Side-chain changes in a minibinder against a Nostocales ferredoxin

The starting design is an 81-residue minibinder with four helices, all of which touch its target, a ferredoxin from Nostocales. Every structure and outcome here comes from a model's prediction, not from an experiment.

Target sequence: MGNIKFVKENKEVIAADGANLRLKALENGIDIYKIWGKMMNCGGYGQCGTCIVEIVEGRENLSPPTEVENRLLKKKPANYRLACQTLVNGPVSVVTKP

Starting design: GKLSEEEKERRMEAFWDYLRENRGEISEKKFERIFRNMVRFMAENSPEDFYYDFGDEEEFEERFRIHKRIVFRKFRERFLQ

Predicted starting complex, target first:
Amino acid sequence: MGNIKFVKENKEVIAADGANLRLKALENGIDIYKIWGKMMNCGGYGQCGTCIVEIVEGRENLSPPTEVENRLLKKKPANYRLACQTLVNGPVSVVTKP
Amino acid sequence: GKLSEEEKERRMEAFWDYLRENRGEISEKKFERIFRNMVRFMAENSPEDFYYDFGDEEEFEERFRIHKRIVFRKFRERFLQ
């Protein structure tokens, strides 16, 4: 069980272990998509790469990066994740729309 | 970016309004042409809204194909059912 801090939104959300980061953000009104991504996102199926977030604390509490993330984020900093591919198992601080 | 958030929202609305108003006359091929022009406009005027390199032709076409499929499905679901 862990606290997800959405830094830009100054909002904290309680999540059970294994919670999907994308779903938790959306359930709590956190806007994770830039304006064009709102049109283009795949719905969290790991196909499009538009649900990018930056993990600023608590990376060790997250599921390992998936093969999809390795491919789609290869040119991005190592602390970038796809929210739809990220399971939360402890405290984490997240920056949306990095 | 080069465009304000208000201008981005207005252009998004205009895109969907155009599709809605012309829904019976837009084939998948015509949709692809319209959508490609919009994506090029966005890449030139709001590159910060994207996370991939539009200068890499292979990456652009790969990403474009994915997004076209997604947005065309949304168009069909919203306006052609």

The binder gathers around a helical patch formed by the target's I35, W36, M39 and M40, covering it with hydrophobic residues such as M12, F15, M38, M42 and V71. Its third and fourth helices also reach neighbouring target loops. Each step changes the current lead, initially this design, and is compared with it.

The first step is M38L/V71L. M38, in helix 2, lies against target W36 and M39, and V71, in helix 4, against target M39 and M40. Computed binding is about the same, so neither change is kept. L71 preserves valine's contacts, while L38 only grazes target M39, suggesting some tolerance in this packing.

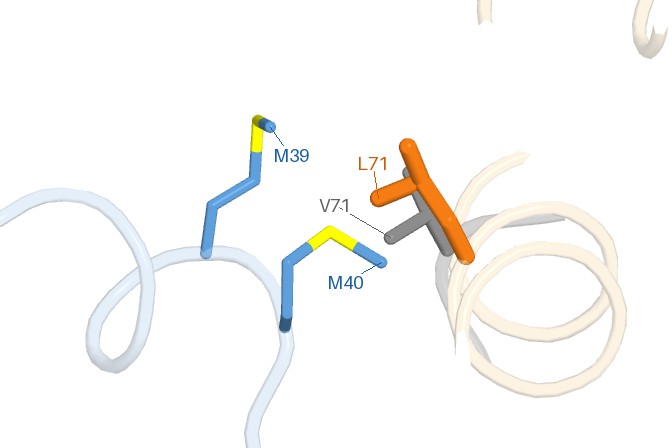
V71L beside target M39 and M40, with the old side chain gray, the new one orange and target residues blue. Here and below, any dashes link polar atoms that lie close in one sampled model; the text follows the consensus of the predictions, so the two can differ.

Next comes I66S/R73L, both in helix 4. I66 touches target C48, and R73 has no stable partner. The pair is expected to leave affinity essentially unchanged and is dropped. S66 hydrogen-bonds to the backbone of target Q47, which may offset the lost hydrophobic contact.

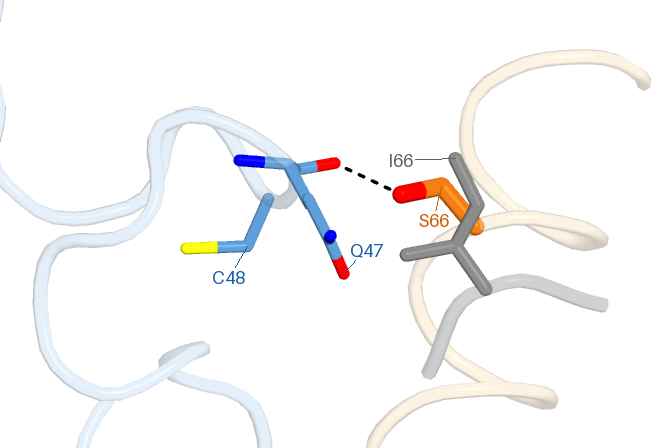
I66S near target Q47 and C48.

D53Y replaces a helix 3 aspartate that only brushes target K75. This design is predicted to bind far better and becomes the current lead. Y53 nestles against target K34, W36, G37, M40 and T50 and hydrogen-bonds to the K34 backbone, while binder F41 now meets target W36. Tyrosine probably suits this spot because it can both cover nonpolar surface and satisfy a backbone polar group.

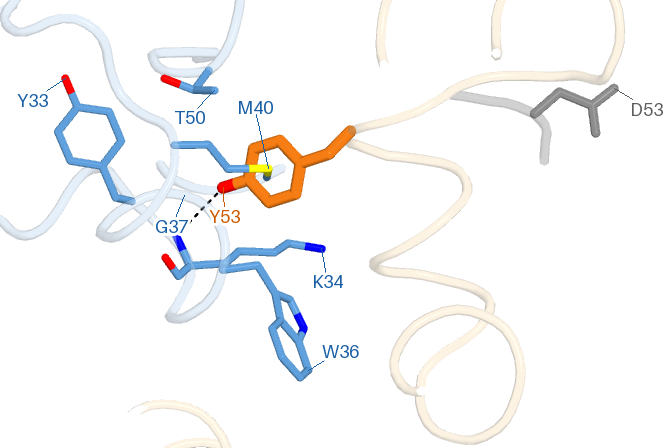
D53Y, with the old binder laid onto the new pose, among target Y33, K34, W36, G37, M40 and T50.

In F35H/I66W, the old residues are F35 in helix 2, now touching target M39, and I66, touching target C48. Computed binding goes down sharply, and both changes are discarded. The variant cannot be placed reliably on the target, so its contacts are unknown. Histidine may be too polar or tryptophan too bulky, but their effects cannot be separated.

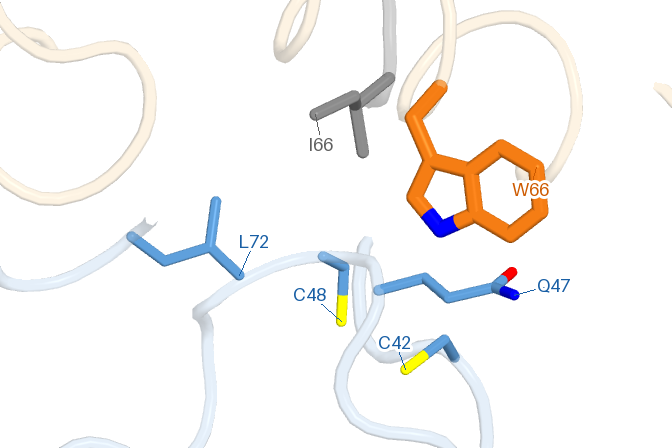
I66W with target C42, Q47, C48 and L72.

V71M lengthens the side chain resting on target M39 and M40. The variant is predicted to bind about equally well, so valine stays. M71 touches the same methionines, as leucine did, suggesting that several aliphatic shapes fit here.

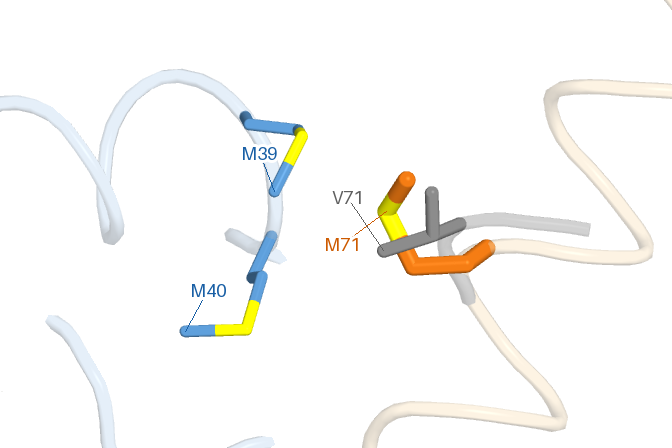
V71M beside target M39 and M40.

E32D shortens a helix 2 residue that makes no lasting contact with the target. Computed binding holds level, and the change is not kept. D32 is also off the interface and carries the same charge, which likely explains the indifference.

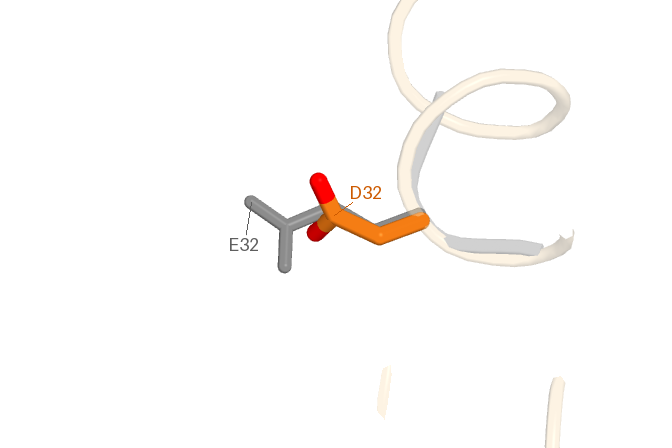
E32D, with no target residue close enough to be drawn.

Y52D alters a helix 3 tyrosine that, in the current lead, lies against target K34, I52 and P98 and makes a backbone hydrogen bond to target K76. The change is expected to reduce affinity, so tyrosine remains. D52 forms salt bridges with target K34 and K76, but binder Y53 loses its contact with K34. The charge pairs apparently cannot replace the ring's packing.

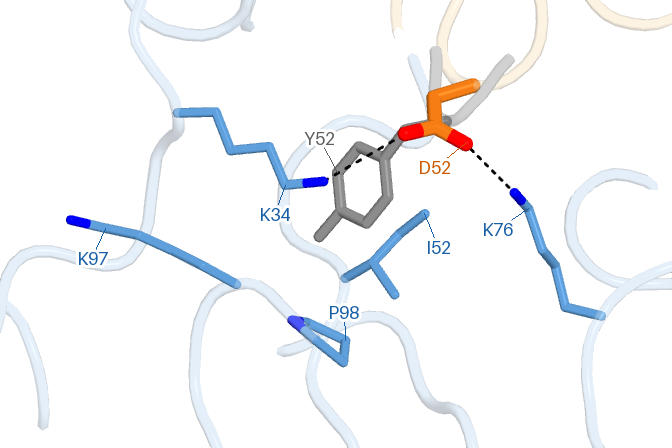
Y52D among target K34, I52, K76, K97 and P98.

F15Y adds a hydroxyl to a helix 1 ring that sits on target M39. Computed binding goes down, and F15 is retained. Y15 scarcely reaches that methionine, and binder M12 and F35 lose contact with target W36 and M39, respectively. A polar tip may unsettle this hydrophobic cluster.

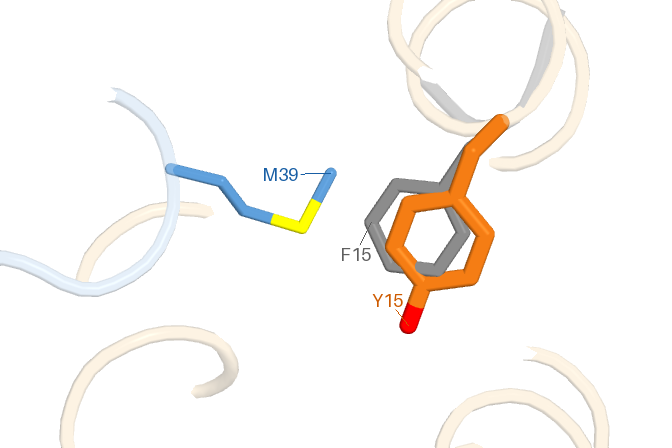
F15Y next to target M39.

M42I/S46A changes M42, which leans on target W36 from helix 2, and S46, a loop residue that skims the same ring. The pair is expected to enhance affinity and is carried forward. I42 and A46 make much the same contacts as before, so the contacts do not explain the gain, and neither change can be credited alone.

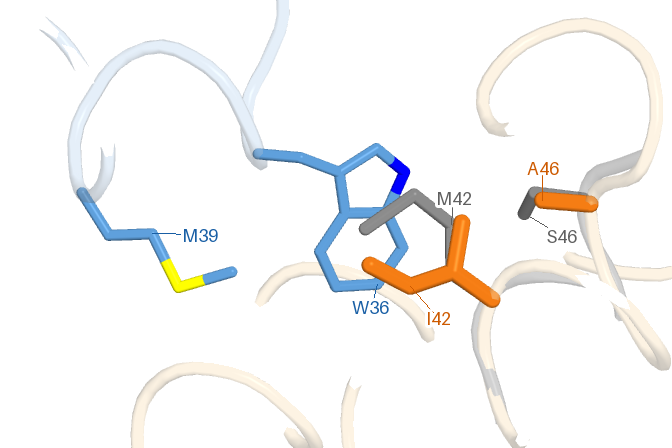
M42I/S46A near target W36 and M39.

K8E reverses the charge of a helix 1 residue lying along target I35 and W36. This variant is predicted to bind worse and is set aside. E8 still touches both, but binder D49 loses its hydrogen bond to target W36, and some helix 4 packing disappears. The added negative charge may disturb how the binder settles around the tryptophan.

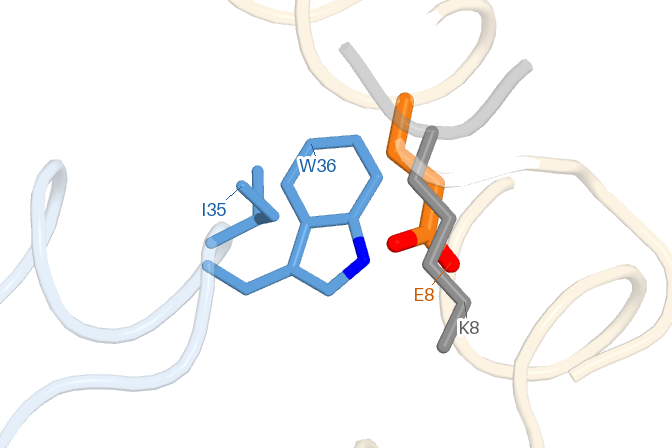
K8E beside target I35 and W36.

D49N neutralises a helix 3 aspartate that forms a salt bridge with target K34 and both touches and hydrogen-bonds to target W36. Computed binding goes down, so aspartate stays. N49 still rests on the tryptophan but makes neither polar interaction. Since the two side chains are similar in size, the carboxylate is probably what matters.

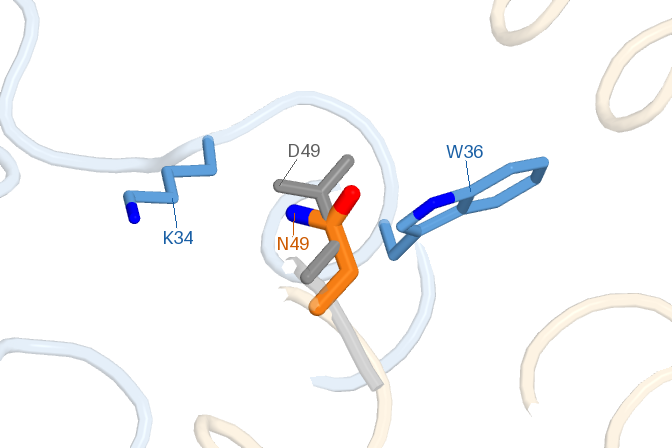
D49N with target K34 and W36.

F41R swaps out a helix 2 ring that contacts target W36. It is expected to reduce affinity and is not adopted. R41 finds no steady partner on the target, and binder M12 also loses touch with W36. A flexible, charged side chain seems a poor substitute for aromatic cover here.

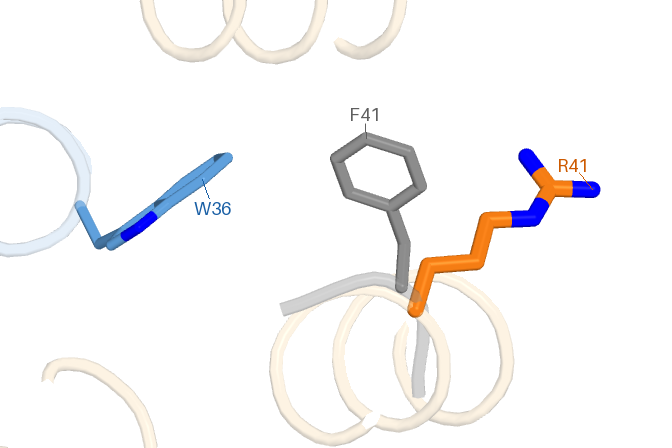
F41R near target W36.

H67Y enlarges a helix 4 ring that lies against target M40 and C48. Computed binding goes up, making this the current lead. Y67 keeps those contacts and also reaches target T50, so the larger ring probably fills the space more completely.

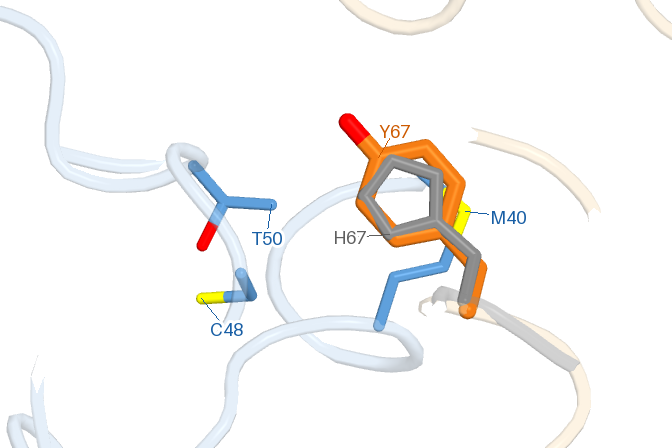
H67Y among target M40, C48 and T50.

Y53D restores the original aspartate in place of the tyrosine touching target K34, W36, G37, M40 and T50. The variant is predicted to bind far worse, and Y53 stays. No dependable bound arrangement emerges, suggesting that the interface still relies on this tyrosine despite the changes adopted since.

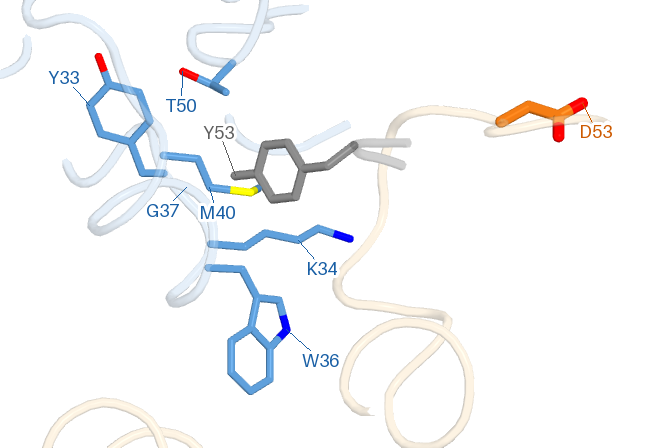
Y53D, with the variant laid onto the earlier design's pose, among target Y33, K34, W36, G37, M40 and T50.

I42F/D49F replaces two residues that contact target W36, with D49 also supplying its hydrogen bond and the salt bridge to target K34. Together they are expected to reduce affinity greatly, and neither is kept. Both new rings touch the tryptophan and F49 reaches target I35, but the aspartate's polar interactions vanish. That loss likely contributes, as D49N suggests, and crowding may add to it.

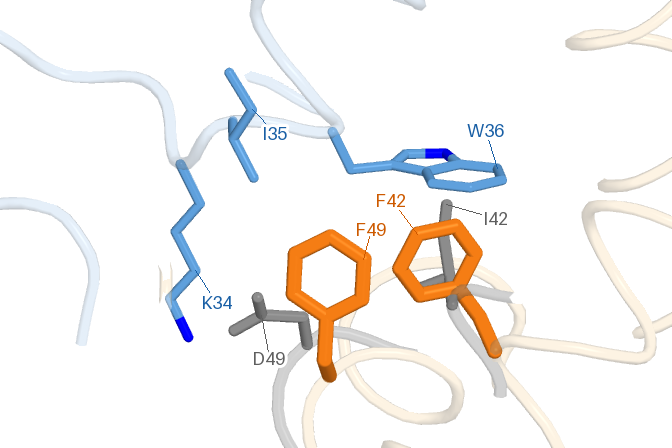
I42F/D49F around target K34, I35 and W36.

R73D reverses a helix 4 charge that only just reaches target Q47. Computed binding hardly moves, and arginine is retained. D73 has no persistent target contact, like the earlier leucine, so this position appears peripheral.

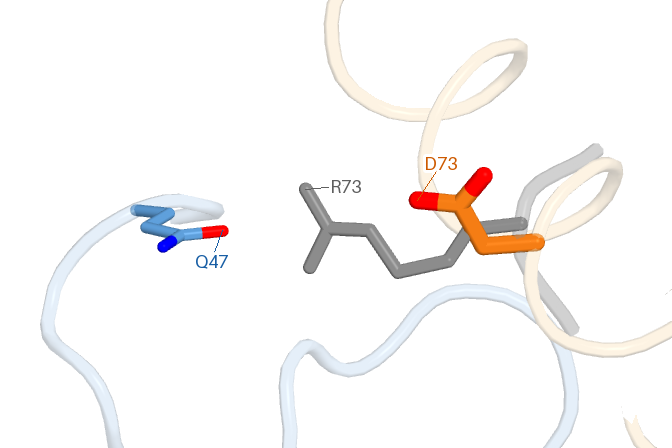
R73D near target Q47.

The best design overall carries M42I/S46A/D53Y/H67Y and is predicted to bind far better than the starting design, with a confidently modelled interface.

Final design: GKLSEEEKERRMEAFWDYLRENRGEISEKKFERIFRNMVRFIAENAPEDFYYYFGDEEEFEERFRIYKRIVFRKFRERFLQ

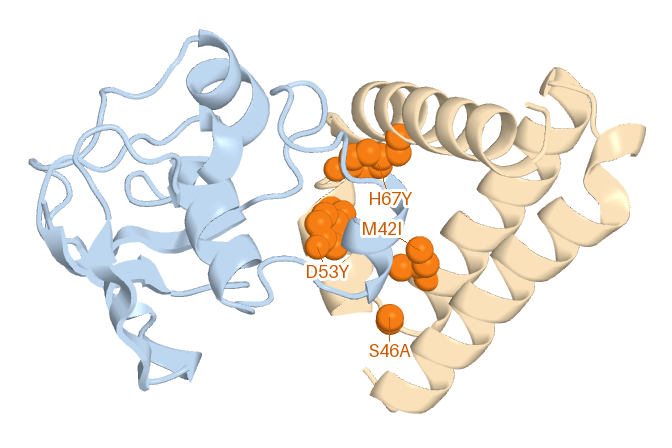
The whole final complex, with the target pale blue, the binder pale orange and side chains that differ from the start as orange spheres.

For this ferredoxin, the predictions favor hydrophobic cover over the target's W36, M39 and M40, supported by well-placed polar groups. On the binder, tyrosine at 53 has the largest isolated effect, and tyrosines at 52 and 67 extend packing onto neighbouring target surface. Phenylalanine is preferred at 15 and 41, lysine over glutamate at 8, and isoleucine at 42 together with alanine at 46. Position 49 favors aspartate, which links target K34 and W36. Binder position 71 accepts several aliphatic residues, while 32 and 73 seem to matter little. The predictions argue against adding polarity to the hydrophobic cluster, trading tyrosine packing for salt bridges, removing the carboxylate at 49, and the combinations F35H/I66W and I42F/D49F.